# Nanobody substitutions against a DUF3006 protein

The target is a DUF3006 domain-containing protein from Bacillales: MGVIFTDYGIEISIENGRYFLNYDEGELVPQFRTIEITFEEAEKAKLSPKDAYEVIIAFQNKELREKMKNNE

The starting nanobody, numbered sequentially along its chain: QVQLQESGGGLVQAGGSLRLSCAASGSGSRIRGMGWYRQAPGKQRELVAAIYLLDFTDYANSVKGRFTISRDNAANTVYLQMNSLKPEDTAVYYCNVAAYNRGGLIDMYWGQGTQVTVSS

Predicted starting complex, target first:
Amino acid sequence: MGVIFTDYGIEISIENGRYFLNYDEGELVPQFRTIEITFEEAEKAKLSPKDAYEVIIAFQNKELREKMKNNE
Amino acid sequence: QVQLQESGGGLVQAGGSLRLSCAASGSGSRIRGMGWYRQAPGKQRELVAAIYLLDFTDYANSVKGRFTISRDNAANTVYLQMNSLKPEDTAVYYCNVAAYNRGGLIDMYWGQGTQVTVSS
């Protein structure tokens, strides 16, 4: 596992050319989650905490959209 | 558990408007998406409109420009404003919420349905 960035509560890593972002999704206690992101999303997340938040929200909305579309 | 209470359905003439409301109660702090589905007799249920995090929205092509989804996060309530109604909008409309569970998966909760009837 190749960690390439650690700041403001996230960690970005690369493994076999694939990029991953680790973040805390917990409410009362930490609950870390790792998601696969694109190179472009990794570059965006490194720019600022706000940009990292936007990458995470876009991922979560993609999951929600897929779930709700598949519930037809 | 999330419990949903729908309201606002009824009978309306073509060209008219209705506003549906759906209030969520229970353990709703992890609600992340809310939406409306509809099912006409003999047809498959279809997603009409959905609203997600940061108020991103999706609409079925058949309702774009006529229906508007919105929500009040403080009240855990989602609304569907239906304008320029057509007879083909006649269906049972179901509220749905999507919430993350403790395992990071998404659970879906359904309302009882409210009838919307559009007469010509």
């Amino acid at each position: 596992m190749g960690v390439i960035f650690t700041d403001y509560g996230i960690e970005i890593s690369i493994e076999n050319g694939r990029y991953f972002l680790n973040y805390d999704e917990g409410e009362l206690v930490p609950q870390f989650r790792t998601i696969e992101i694109t190179f472009e999303e990794a570059e965006k997340a490194k720019l600022s905490p706000k940009d990292a938040y936007e990458v995470i929200i876009a991922f979560q909305n993609k999951e929600l959209r897929e779930k709700m579309k598949n519930n037809e | 558990q999330v419990q949903l209470q729908e309201s606002g359905g009824g009978l309306v003439q073509a060209g008219g408007s209705l506003r549906l409301s759906c209030a969520a109660s229970g353990s709703g702090s992890r609600i992340r998406g809310m939406g409306w589905y509809r099912q006409a007799p003999g047809k498959q249920r279809e997603l009409v409109a959905a609203i997600y995090l940061l108020d991103f929205t999706d609409y079925a092509n058949s309702v774009k420009g006529r229906f508007t989804i919105s929500r009040d996060n403080a009240a855990n309530t989602v609304y569907l404003q239906m304008n320029s109604l057509k007879p083909e909008d006649t269906a049972v409309y179901y509220c749905n919420v999507a919430a993350y569970n403790r395992g990071g998966l998404i659970d879906m909760y359904w309302g009882q349905g409210t009838q919307v009837t559009v007469s010509s």

All structures and binding outcomes here come from computation rather than measurement.

## 1. What does Gly104Trp do?

Binder Gly104, in CDR3, only grazes target Glu25 and Arg33. The substitution is predicted to improve binding. Tryptophan lies against target Tyr23, Glu25, Gln31, Phe32 and Arg33 and hydrogen-bonds to the Phe32 backbone, probably covering surface that glycine leaves bare. This design becomes the parent, the base for further substitutions.

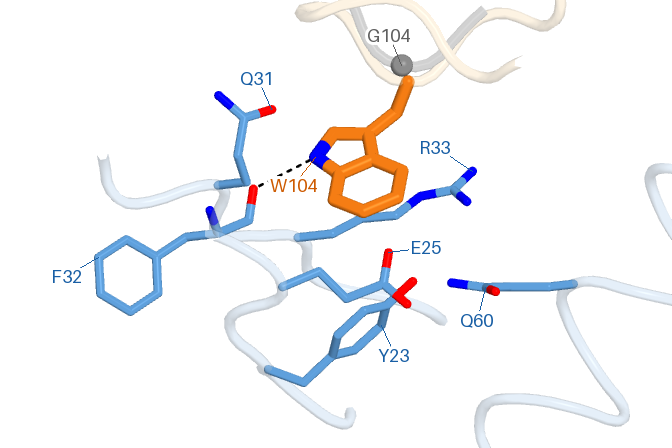
Gly104Trp (old residue gray, new orange) with target Tyr23, Glu25, Gln31, Phe32 and Arg33 (blue). Throughout, dashed lines are the polar contacts of just the one model drawn; the text goes by what most predictions agree on, which may be fewer bonds.

## 2. How does Arg30Leu + Arg32Lys + Tyr52Trp fare?

In CDR1, Arg30 makes little contact, while Arg32 salt-bridges target Glu25 and touches Leu64. CDR2's Tyr52 rests on target Asn61, Leu64, Arg65 and Met68.

The modelled interface deteriorates. Lys32 keeps arginine's contacts, but Trp52 loses target Asn61. The larger ring may fit this helix poorly, though its effect is not isolated.

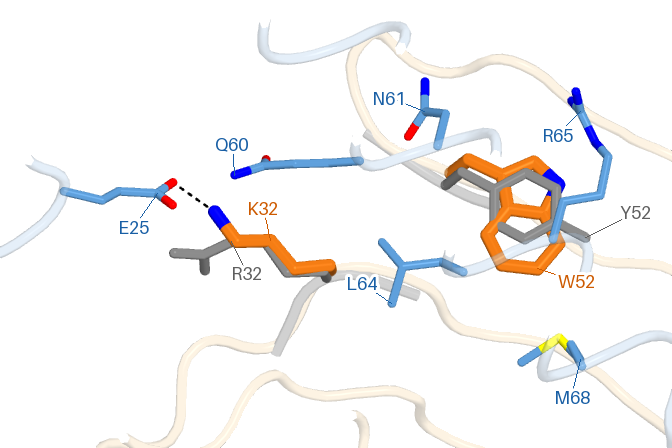
Tyr52Trp and Arg32Lys with target Glu25, Asn61, Leu64 and Met68.

## 3. What follows from Leu53Pro + Trp104Gly + Met108Asp?

CDR2's Leu53 touches target Ile57, Gln60 and Leu64. In CDR3, Trp104 covers the target's Phe32 patch, and Met108 meets its Lys67, Met68 and Asn71.

This step is predicted to impair binding. Asp108 salt-bridges target Lys67, but Pro53 packs less and Gly104 vacates the patch, plausibly undoing the earlier gain.

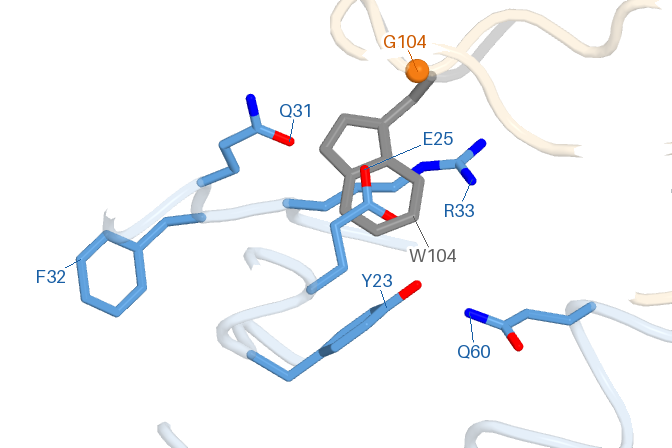
Trp104Gly with target Tyr23, Glu25 and Phe32.

## 4. What about Leu53Asp + Tyr100Ile?

Binder Leu53 lies along the target helix, while CDR3's Tyr100 touches target Gln60 and hydrogen-bonds to Glu63. The modelled interface deteriorates sharply. Asp53 keeps only a backbone hydrogen bond to target Asn61, and Ile100 finds no lasting partner. Lost nonpolar packing and the missing hydroxyl may both contribute.

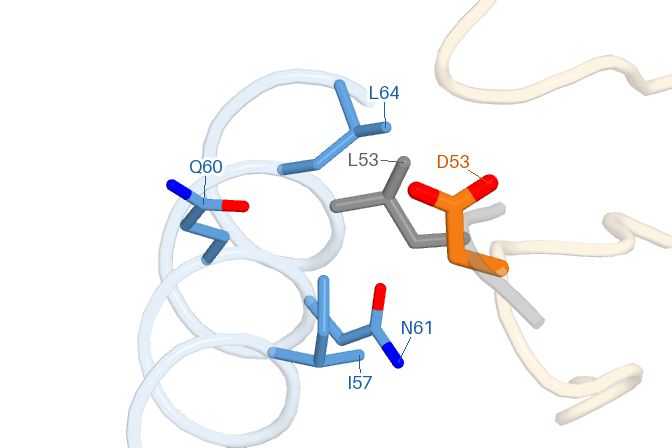
Leu53Asp with target Ile57, Gln60, Asn61 and Leu64.

## 5. What does Arg32Lys + Asp58Tyr + Ile106Gln do?

Binder Arg32 pairs with target Glu25, and CDR2's Asp58 with target Arg65. CDR3's Ile106 sits against target Glu63, Leu64 and Lys67.

Together the substitutions are predicted to impair binding severely. The nanobody cannot be placed reliably, so its contacts are unknown. Removing a charge pair while making a hydrophobic contact polar is one possible cause.

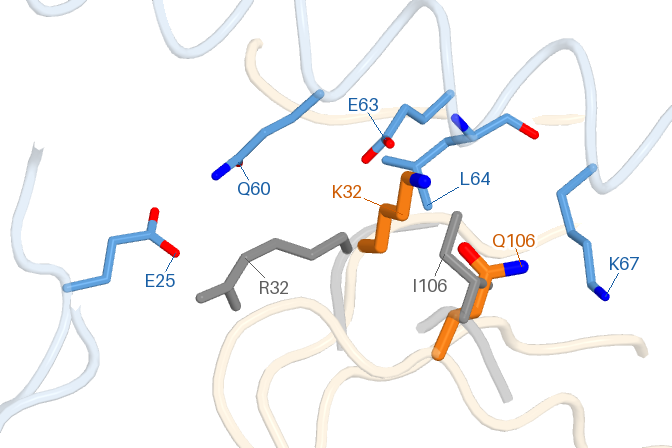
Arg32Lys and Ile106Gln, laid onto the parent's pose, with target Glu25, Glu63, Leu64 and Lys67.

## 6. How does Arg32Lys + Gly33Ala fare?

Binder Arg32 contacts target Glu25 and Leu64, while its neighbor Gly33 only skims target Leu64 and Met68. The modelled interface improves, making this the parent. Lysine preserves the salt bridge, and alanine's methyl group reaches target Leu64. It may fill a small gap, although the two effects cannot be separated.

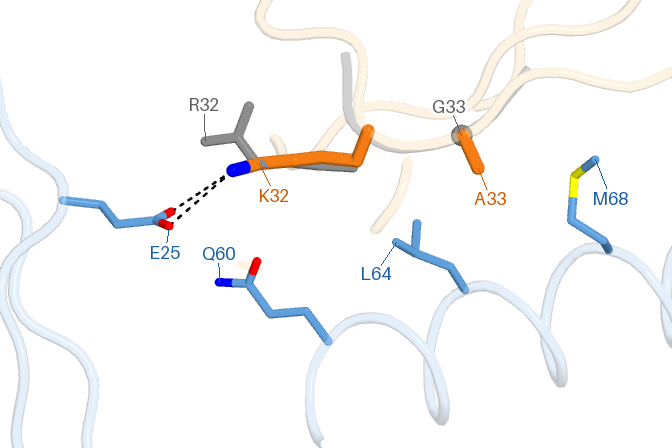
Arg32Lys + Gly33Ala with target Glu25, Leu64 and Met68.

## 7. What comes of Lys32Leu + Phe56Tyr + Asn101Thr?

Binder Lys32 pairs with target Glu25, CDR2's Phe56 makes scant contact, and CDR3's Asn101 hydrogen-bonds through its backbone to target Gln31.

The step is predicted to impair binding greatly. Tyr56 stays marginal, but both polar links vanish, as do binder Tyr100's contacts. Leucine cannot complement an acidic partner, which may explain part of the loss.

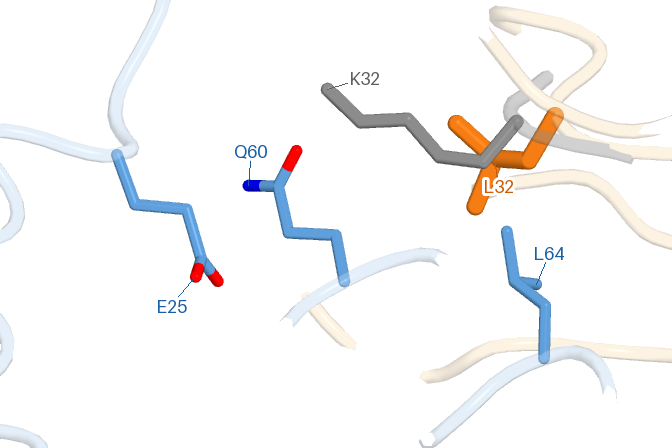
Lys32Leu with target Glu25, Gln60 and Leu64.

## 8. What does Tyr100Pro change?

Binder Tyr100 engages target Gln60 and Glu63. With proline, the modelled interface deteriorates. Those contacts disappear, and binder Trp104 loses target Tyr23 and its hydrogen bond to Phe32. Tyrosine may therefore both grip the helix and help position CDR3.

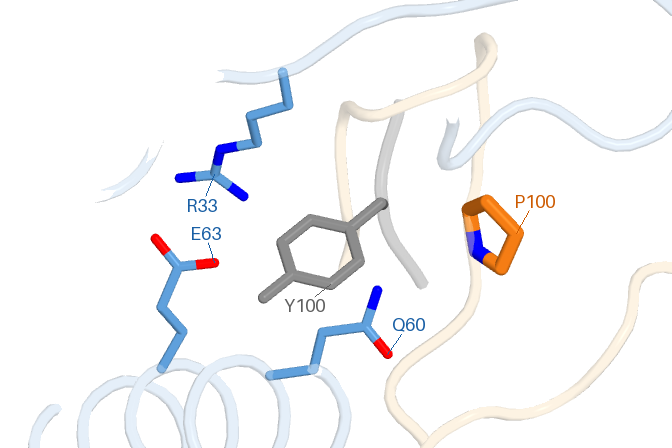
Tyr100Pro with target Arg33, Gln60 and Glu63.

## 9. What about Ala98Met + Tyr100Asn + Trp104Glu?

In CDR3, Ala98 brushes target Leu64 and Met68, Tyr100 holds target Gln60 and Glu63, and Trp104 covers the target's Phe32 patch.

The combination is predicted to impair binding. Met98 gains packing against target Leu64, Lys67 and Met68, but Asn100 and Glu104 make no stable contact. Losing both aromatic rings apparently outweighs that gain.

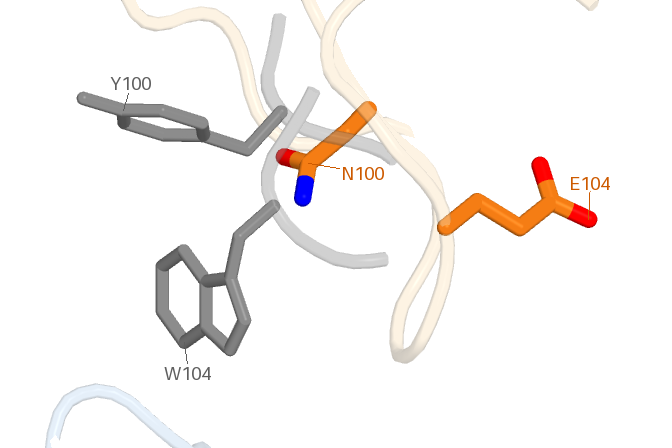
Trp104Glu and Tyr100Asn, with the parent laid onto the new pose.

## 10. How does Tyr100Arg fare?

The parent's Tyr100 leans on target Gln60 and bonds to Glu63. Arginine is predicted to impair binding. It hydrogen-bonds to target Gln31 and the Glu25 backbone, while binder Lys32 and Trp104 both lose Glu25. The new bonds seem to displace more useful contacts.

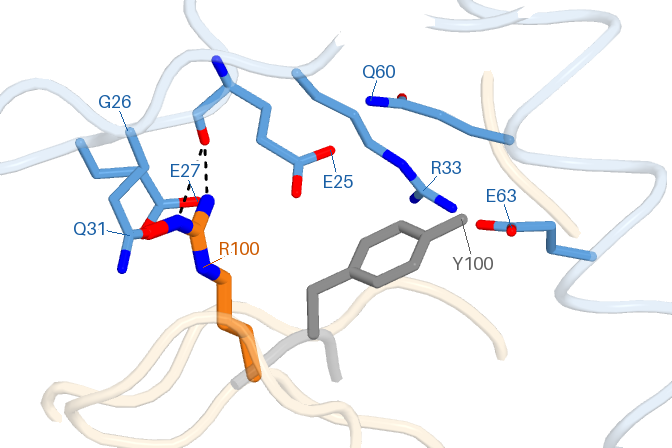
Tyr100Arg with target Glu25, Gln31, Gln60 and Glu63.

## 11. What follows from Leu53Tyr + Thr57Gln?

In CDR2, Leu53 meets target Ile57 and Gln60, while Thr57 scarcely reaches target Arg65. The modelled interface deteriorates. The new tyrosine retains target Ile57 but loses Gln60, and binder Gln57 finds no steady partner. Leucine's branched shape may suit this site better than a flat ring.

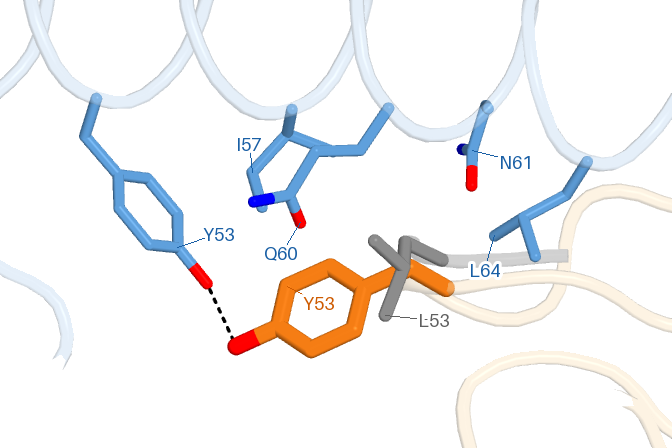
Binder Leu53Tyr with target Tyr53, Ile57, Gln60 and Asn61.

## 12. What comes of Arg30Lys + Tyr52Phe + Met108Asp?

Binder Arg30 hydrogen-bonds to the target's Glu25 backbone. Binder Tyr52 touches target Asn61, Leu64 and Arg65, and binder Met108 touches target Lys67, Met68 and Asn71.

This step is predicted to improve binding and becomes the parent. Lys30 loses contact, Phe52 adds target Met68, and Asp108 salt-bridges target Lys67 and hydrogen-bonds to Asn71. Nonpolar packing and charge pairing may both help. Met108Asp also appears in step 3, where its companions could mask a benefit.

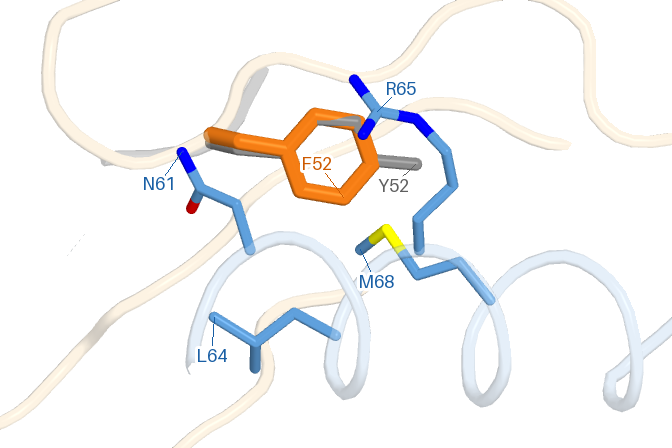
Tyr52Phe with target Asn61, Leu64, Arg65 and Met68.

## 13. What does Ala33Tyr do?

Binder Ala33 nestles against target Leu64 and Met68. With tyrosine, the modelled interface deteriorates. The ring touches the same residues, so the contacts offer no clear explanation; the space may simply suit a small side chain.

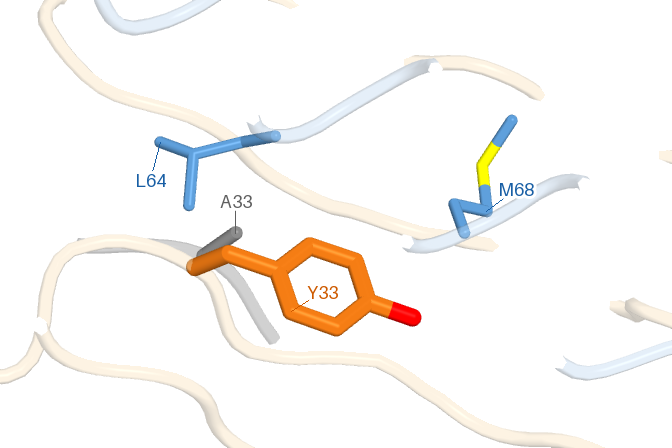
Ala33Tyr with target Leu64 and Met68.

## 14. How does Leu53Phe + Arg102His + Trp104Ala fare?

Binder Leu53 touches target Ile57 and Gln60. In CDR3, Arg102's backbone bonds to target Gln31, and Trp104 spans the adjoining patch.

The modelled interface deteriorates badly. Phe53 loses target Gln60, His102 loses the hydrogen bond, and Ala104 hardly reaches the target. Removing tryptophan's broad ring probably contributes, consistent with step 1.

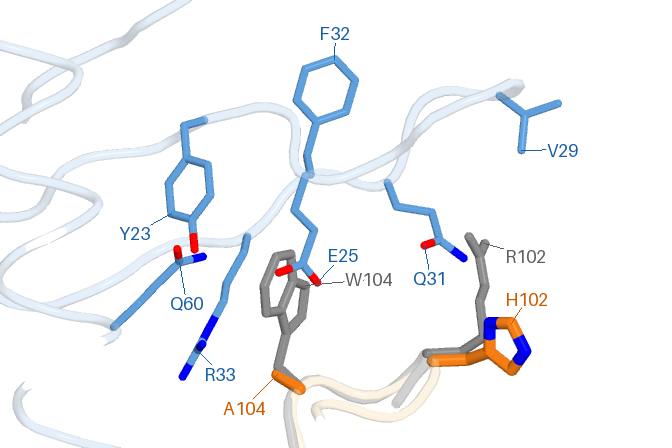
Trp104Ala and Arg102His with target Tyr23, Gln31, Phe32 and Arg33.

## 15. What about Gly35Val + Phe52Ile + Ile106Trp?

CDR1's Gly35 grazes target Met68, while binder Phe52 and Ile106 both rest on the target helix around Leu64.

These substitutions are predicted to impair binding severely. Val35 reaches target Met68 and Trp106 keeps isoleucine's partners, but Ile52 loses target Leu64 and binder Lys32 loses its salt bridge. Added bulk may shift how the helix sits.

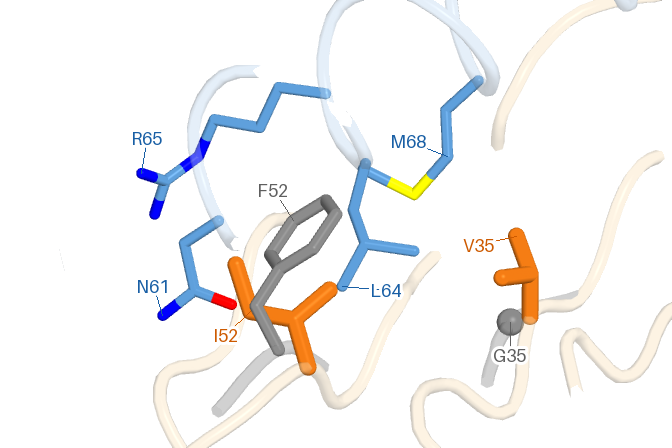
Phe52Ile and Gly35Val with target Asn61, Leu64, Arg65 and Met68.

## 16. What does Lys32Met + Leu53Ser + Asn96Met change?

Binder Lys32 engages target Glu25, Gln60 and Leu64, binder Leu53 meets target Ile57 and Gln60, and CDR3's Asn96 skims target Met68 and Asn71.

The modelled interface deteriorates steeply. Met96 settles against target Met68, but Met32 keeps only target Leu64, and Ser53 loses target Gln60. The missing charge and reduced packing are plausible causes.

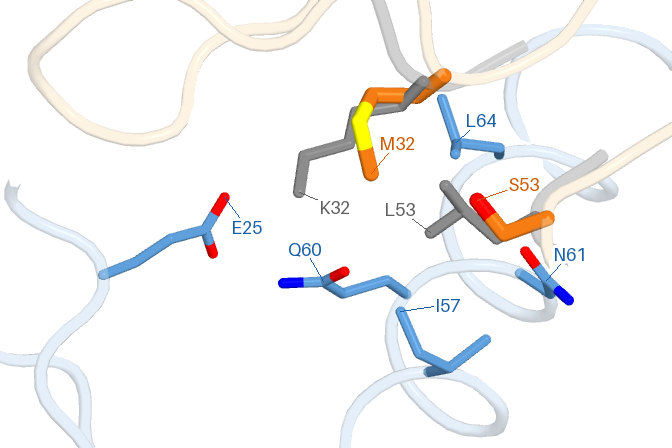
Leu53Ser and Lys32Met with target Glu25, Ile57, Gln60 and Leu64.

## What this target wants from a binder

The best design comes from step 12 and carries Arg30Lys + Arg32Lys + Gly33Ala + Tyr52Phe + Gly104Trp + Met108Asp. Its interface is confidently modelled, and it is predicted to bind far better than the starting nanobody.

Its sequence: QVQLQESGGGLVQAGGSLRLSCAASGSGSKIKAMGWYRQAPGKQRELVAAIFLLDFTDYANSVKGRFTISRDNAANTVYLQMNSLKPEDTAVYYCNVAAYNRGWLIDDYWGQGTQVTVSS

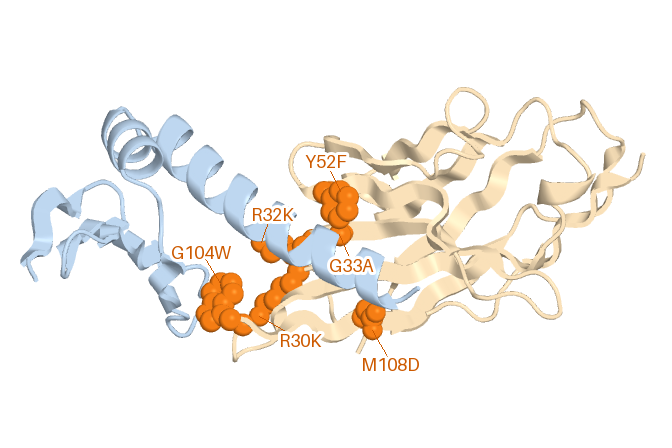
The final complex, with the target pale blue, the binder pale orange and the changed side chains as orange spheres.

The predictions favor tryptophan at binder position 104, covering the target's strand and loop residues around Phe32; this is the only gain traced to a single substitution. They also favor Tyr100 beside target Gln60 and Glu63.

Along the target helix from Ile57 to Met68, they prefer nonpolar binder side chains of matched size: small Ala33, aromatic Phe52, and branched Leu53 and Ile106. Complementary charges surround these, with binder Lys32, Asp58 and Asp108 facing target Glu25, Arg65 and Lys67, respectively. The binder's framework residues Tyr37, Arg45, Leu47 and Trp110 hold the target's Met68 to Glu72 stretch, though no step varies them.

The predictions disfavor replacing Tyr100 or Trp104 and putting a bulky ring at position 33. Designs that neutralize position 32 or replace Leu53 also fare worse, although always alongside other substitutions.